Scientist: Which surface of the target, a NUDIX hydrolase from a Methanomicrobiales archaeon, does this nanobody cover?

The target: MIPGEVPMIPAARSRPVEYEARNILASGGYHASRFSGLCSPVNVVGFNTRDLLLVQVRRARKPPGSITEINARFRTDLDSLRKIGGPRYCRKELWLYNLQEGWRSFEVFPGGVMELPEPRTGGRWP

The starting nanobody: QVQLQESGGGLVMTGGSLRLSCAVSGRTSGIYVVAWFRQAPGKEREFVSGMKLGNDGAYSADSVKDRFTISRDKTKNTVYLQMNSLKPEDTAVYYCAALATVYDSSSGYSYLQTYWGQGTQVTVSS

In silico complex, binder last:
């Protein structure tokens, strides 16, 4: 970002990947929809008969690396997601997109994150 | 069904150490993470430390990362939490959790399931 420039579209930079995230959830059997608010801590909501997913979607220009780096780099974002109240079956997730590595997805807990297995790429298990 | 059995909790003085164990049994093939959480009275359950079973990658919450170490014995299907330099703030019920992917034949999709142990009390006295 150029110094002094007011970023009119920082949330818009994630919007193309938000559509992709929504589509990935739908292919996995979720009823999925995007949130349309600026700076929302939740960008995609998905639900099925078992789960309510609150998904924060972010694009990372540099590959994000370790969980320690992710917690530091996205601390404010993760904390905003953690503050969202919900029922016990609600799961909070961070999905990071990077051009070189593609998607990485994390379940978000109070106090930490853990990386999910293979991305939620659509759903039939063998 | 996955069964988790915690042990090793108890009363310890500030500065002391405890080692918690979590024996994992049942149908374990879908488990991708085993993690420790804790819950103090009046607080929400929070992440403490977790281990990815595929590569033994480990991560601990910032509040404990210099004092707590997660490890496992692959031959016994047991995960350990070594807790050193204990503080009164560490007083809580500690829960082992297994994070798994599960195939649902009725829907044809996979979903995430968390299995919880019964918890073991850790009390740190001053």
């Amino acid at each position: 970002m150029i110094p002094g420039e007011v970023p009119m579209i920082p949330a818009a930079r994630s919007r193309p990947v938000e559509y992709e995230a929504r589509n990935i959830l739908a292919s996995g059997g979720y009823h999925a929809s995007r949130f349309s608010g600026l700076c929302s801590p939740v960008n995609v909501v998905g639900f099925n008969t078992r789960d309510l997913l609150l998904v924060q979607v972010r694009r990372a220009r540099k590959p994000p690396g370790s969980i320690t780096e992710i917690n530091a780099r996205f601390r404010t974002d993760l904390d905003s997601l953690r503050k969202i109240g919900g029922p016990r079956y609600c799961r909070k997730e961070l999905w990071l997109y990077n051009l070189q590595e593609g998607w990485r997805s994390f379940e978000v807990f109070p106090g930490g994150v853990m990386e999910l297995p293979e991305p939620r790429t659509g759903g039939r298990w063998p | 069904q996955v069964q988790l059995q915690e042990s090793g909790g108890g009363l310890v003085m500030t500065g002391g150490s405890l080692r918690l164990s979590c024996a994992v049994s049942g149908r374990t093939s879908g488990i991708y993470v085993v993690a420790w959480f804790r819950q103090a009275p009046g607080k929400e359950r929070e992440f403490v430390s977790g281990m990815k079973l595929g590569n033994d990658g480990a991560y601990s919450a910032d509040s404990v990362k210099d004092r707590f170490t997660i490890s496992r014995d692959k031959t016994k299907n047991t995960v350990y939490l070594q807790m050193n330099s204990l503080k009164p703030e560490d007083t809580a019920v500690y829960y082992c959790a297994a994070l798994a992917t599960v195939y649902d034949s009725s829907s044809g999709y996979s979903y995430l399931q968390t299995y919880w142990g019964q918890g073991t009390q850790v009390t740190v006295s001053s």

Colleague: Mainly the target's strands and loops from F109 to R120. Nanobody framework residues lie against F109 through G112, CDR1 meets M114, L116 and P117, and CDR3 reaches L116 and R120. Numbering is sequential along each chain, not an antibody scheme. All the structures and outcomes here are model predictions, likely but untested.

Scientist: What does S110T do in the nanobody's CDR3?

Colleague: Predicted binding is about the same. Serine has no steady partner, and threonine reaches the target's W125 to no evident benefit. The starting design stays.

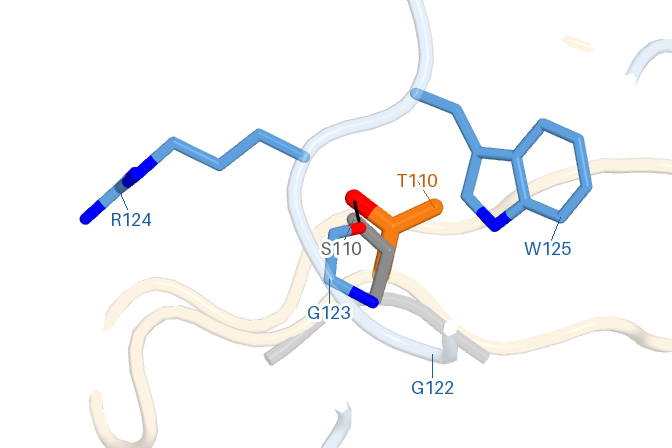
S110T near the target's R124 and W125, with the old side chain gray, the new one orange and target residues blue. Throughout, dashed lines are the polar contacts of just the one model drawn; only those that persist from model to model count as bonds in the text.

Scientist: And Y32I, in CDR1?

Colleague: A large predicted loss. Tyrosine rests on the target's L116 and P117, whereas the isoleucine variant has no reliable placement. A short, branched side chain may be a poor substitute for a flat ring against proline.

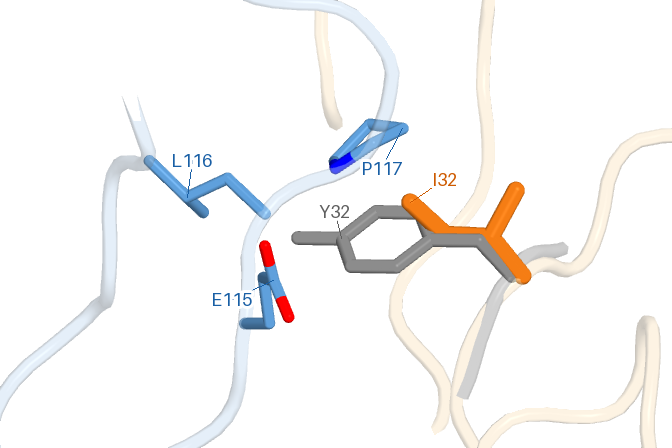
Y32I, laid onto the earlier design's pose, beside the target's L116 and P117.

Scientist: Next door, V33T?

Colleague: The modelled interaction gets stronger, making this the best design so far. Both side chains sit against the target's M114. Threonine keeps valine's shape and adds a hydroxyl, but the contacts don't explain the gain.

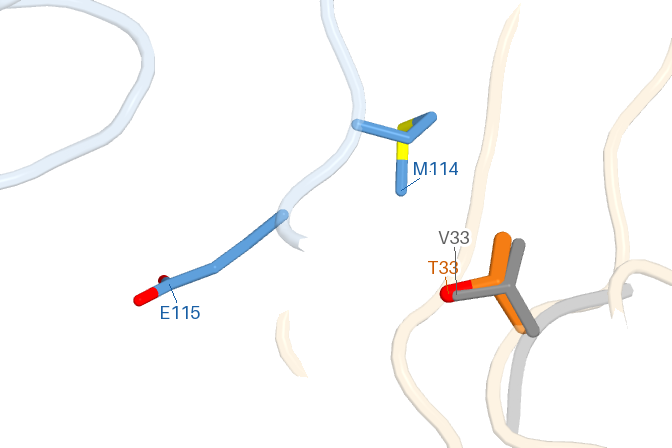
V33T beside the target's M114 and E115.

Scientist: What about adding T28D?

Colleague: There is no real predicted change, so it isn't kept. Neither side chain at this CDR1 position has a lasting contact with the target.

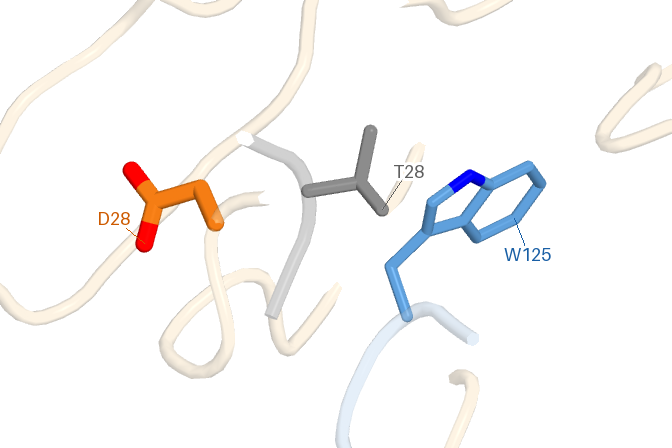
T28D with the target's W125.

Scientist: How does G30N+Y32F+T101R+Y109R fare?

Colleague: It is predicted to strengthen binding, and becomes the best design so far. In CDR3, T101 only grazes the target, while R101 forms a salt bridge with its E118. F32 keeps a ring on the target's P117 but leaves L116. R109 brushes the surface where tyrosine lay against the target's G28 and G29, and N30, like glycine, has no steady partner.

The pose also moves. The nanobody's Y59 trades a hydrogen bond to the target's N71 for one to the V113 backbone, and its K52 comes near the target's like-charged R104. The salt bridge is a plausible contributor, but no single mutation can take the credit.

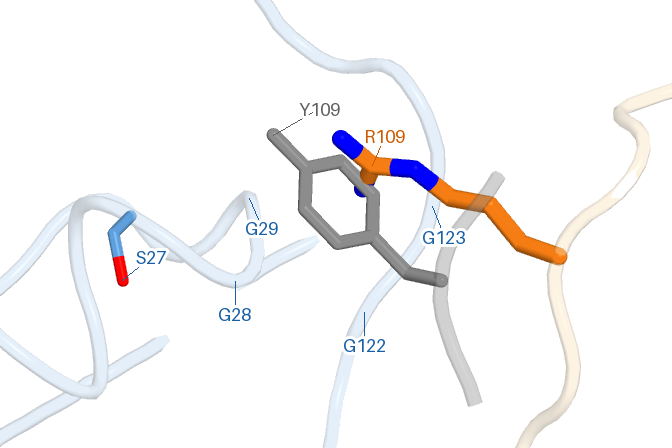
Y109R near the target's S27, G28, G122 and G123, with the old binder laid onto the new pose.

Scientist: On that design, what does S110A do?

Colleague: The modelled interaction holds steady, and serine stays. Position 110 now makes a backbone hydrogen bond to the target's T121, which alanine preserves.

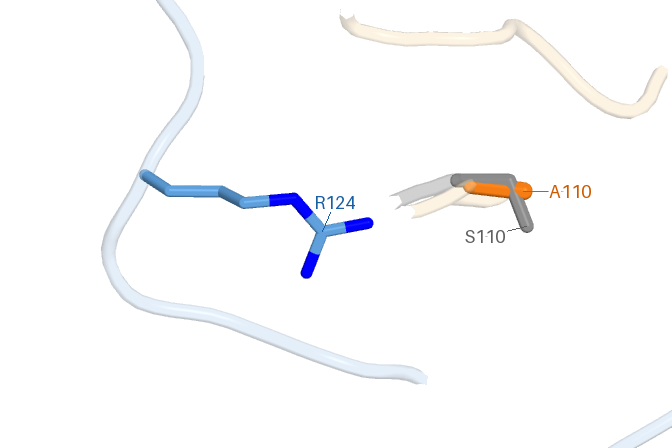
S110A near the target's R124.

Scientist: And F32L+Y59A+L99F+L112I?

Colleague: Predicted binding weakens sharply, with no dependable pose. The variant removes the nanobody's rings from the target's P117 and I67, and reshapes both CDR3 leucines that meet L116. Disrupted nonpolar packing is a reasonable suspect, though the mutations can't be separated.

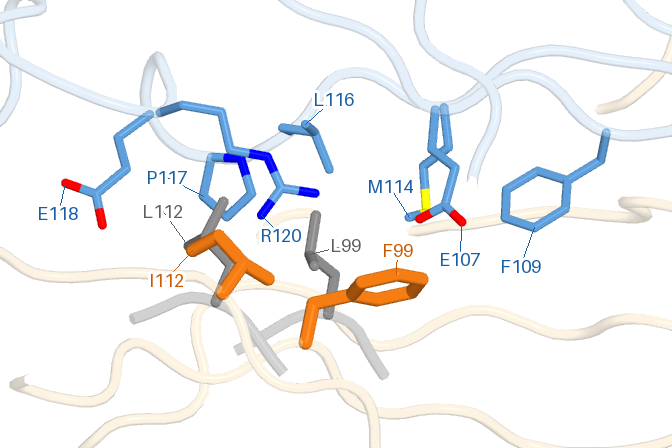
L112I and L99F around the target's M114, L116 and P117.

Scientist: What happens with T33P+Y59N+S107K+R109K?

Colleague: The modelled interaction gets much weaker. P33 still meets the target's M114, but proline lacks a backbone NH and may strain CDR1. N59 stays on the target's I67, hydrogen bonding to T68 instead of the V113 backbone. K107 loses serine's contact with the target's R124, and K109 remains marginal. Any of these could contribute.

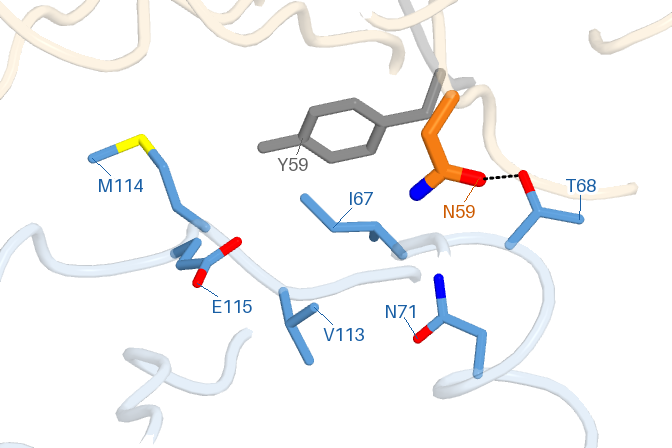
Y59N among the target's I67, T68 and V113.

Scientist: Take R109Q by itself.

Colleague: Expected binding hardly moves, and arginine stays. It only skims the target's S27, G28, G122 and G123, and glutamine skims G123. The positive charge appears dispensable.

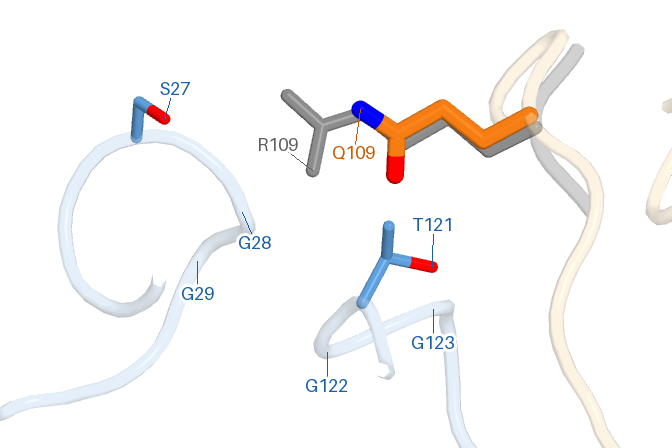
R109Q near the target's G28, G122 and G123.

Scientist: What about S107I+G108I+R109M+Y111G, all in CDR3?

Colleague: The prediction is essentially level, so none is carried forward. I107 gives up the target's R124, I108 and M109 find no steady partner, and G111 loses tyrosine's packing against the target's R50. The nanobody's L112 picks up a contact with the target's E118. This stretch of the loop seems tolerant.

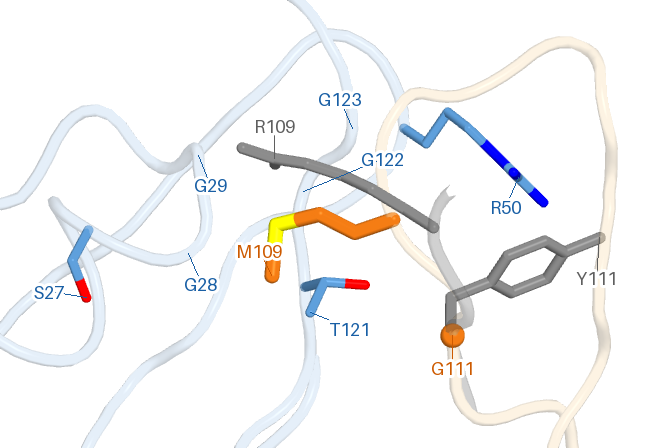
R109M and Y111G near the target's G28, R50 and T121.

Scientist: And F32Y+S107T+S110T+Q113Y?

Colleague: Neither a predicted gain nor a loss; the best design so far stands. Y32 keeps a ring on the target's P117, and T110 keeps the backbone bond to T121. T107 loses the target's R124, and Y113 loses glutamine's faint touch on R50. Either ring seems acceptable at position 32.

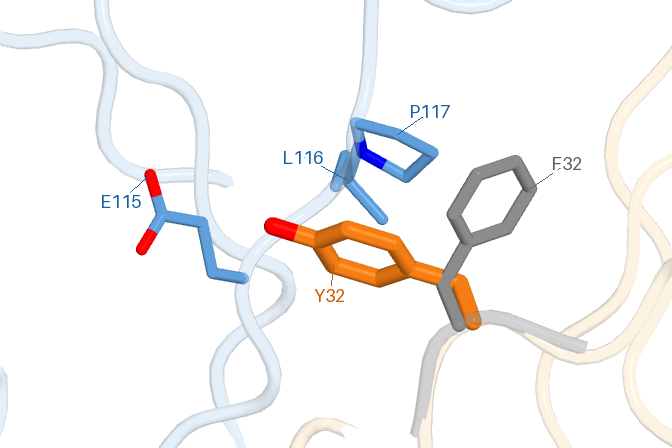
F32Y beside the target's L116 and P117.

Scientist: How about L99Y+G108R+Y111E+L112Y?

Colleague: This is predicted to weaken binding greatly. Y99 keeps the target's M114 but loses L116. Y112 still covers the target's L116 and P117, but hydrogen bonds to the E118 backbone instead of R120. E111 brings a negative charge near the target's D51, and R108 has no steady partner. The pose shifts, and the nanobody's Y59 loses its backbone partner. Crowding and charge repulsion are both possible causes.

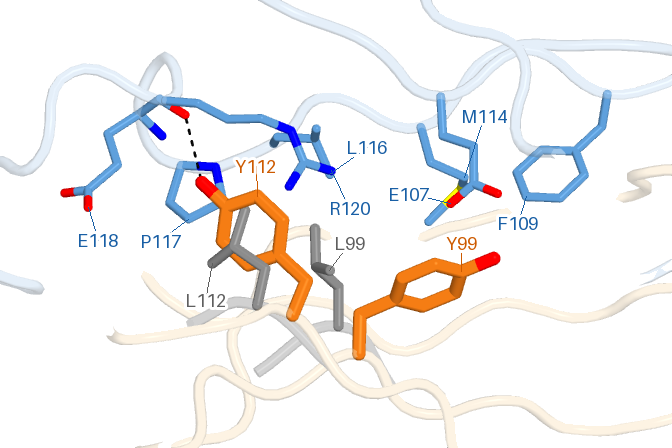
L112Y and L99Y around the target's M114, L116, P117 and E118.

Scientist: What does S107T do alone?

Colleague: It leaves modelled binding much as it is, and isn't adopted. Threonine loses serine's contact with the target's R124, which suggests that contact matters little.

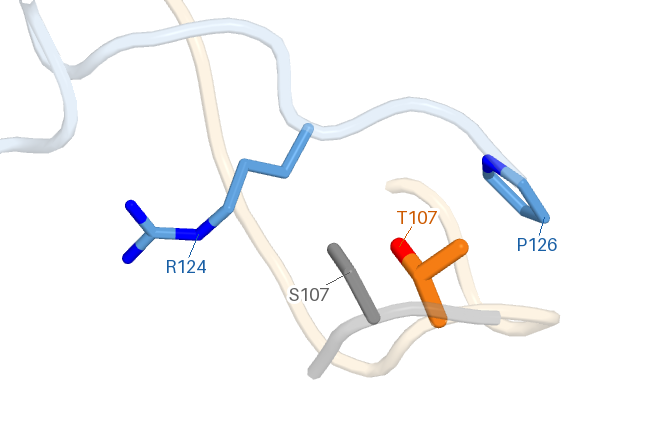
S107T near the target's R124 and P126.

Scientist: And A35D+L99G+S107A+L112N?

Colleague: The predicted loss is large. G99 abandons the target's M114 and L116, N112 retains only P117, and A107 leaves R124. D35 presses a charge against the target's nonpolar M114. The binder shifts, losing T33's packing, Y59's bond to the target's backbone and R101's salt bridge. Stripping hydrophobic cover from this patch probably contributes.

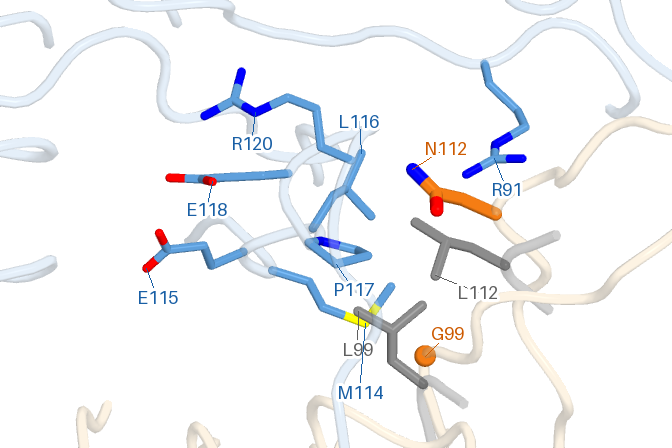
L112N and L99G around the target's M114, L116 and P117.

Scientist: What about F32M+Y59N+S106P+L112F?

Colleague: The modelled interaction becomes far weaker, and no trustworthy pose emerges. The variant removes the rings that meet the target's P117 and I67, enlarges the side chain on L116, and puts a rigid proline where serine grazes R124. Without a pose, the cause stays uncertain.

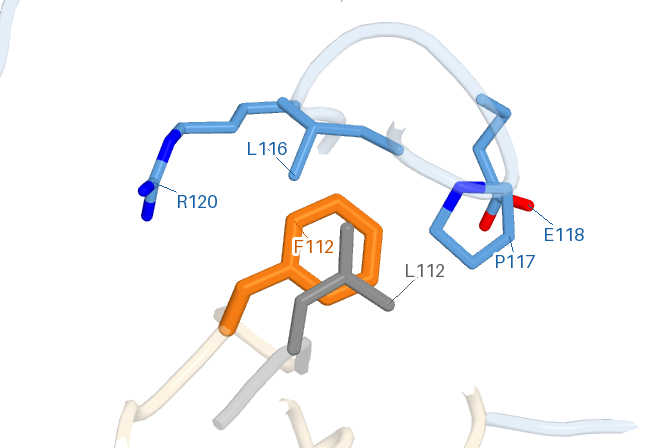
L112F beside the target's L116, P117 and R120.

Scientist: Which design comes out best overall?

Colleague: The one carrying G30N+Y32F+V33T+T101R+Y109R, a large predicted gain over the start, with a confidently modelled interface.

Its sequence: QVQLQESGGGLVMTGGSLRLSCAVSGRTSNIFTVAWFRQAPGKEREFVSGMKLGNDGAYSADSVKDRFTISRDKTKNTVYLQMNSLKPEDTAVYYCAALARVYDSSSGRSYLQTYWGQGTQVTVSS

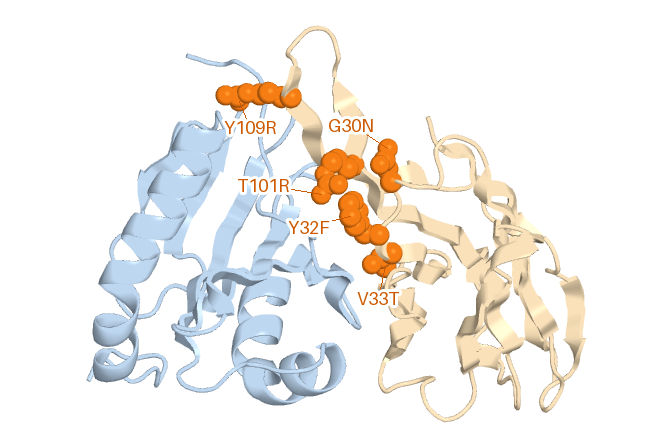
The final complex, with the target pale blue, the binder pale orange and side chains that differ from the start as orange spheres.

Scientist: So what does this target want from a binder?

Colleague: The predictions favor close cover of the target's M114, L116 and P117: an aromatic ring at nanobody position 32, threonine over valine at 33, and leucines at 99 and 112. Around that patch, the best design has R101 and K52 pairing with the target's E118 and E115, Y59 spanning I67 and the V113 backbone, and framework residues F37 and F47 against F109 through G112. Nanobody positions 28 and 107 to 111 tolerate various changes, though an acid at 111 is suspect.

The predictions argue against isoleucine at 32 and, less directly, against replacing Y59, L99 or L112. Those replacements all accompany large predicted losses, but always alongside other mutations.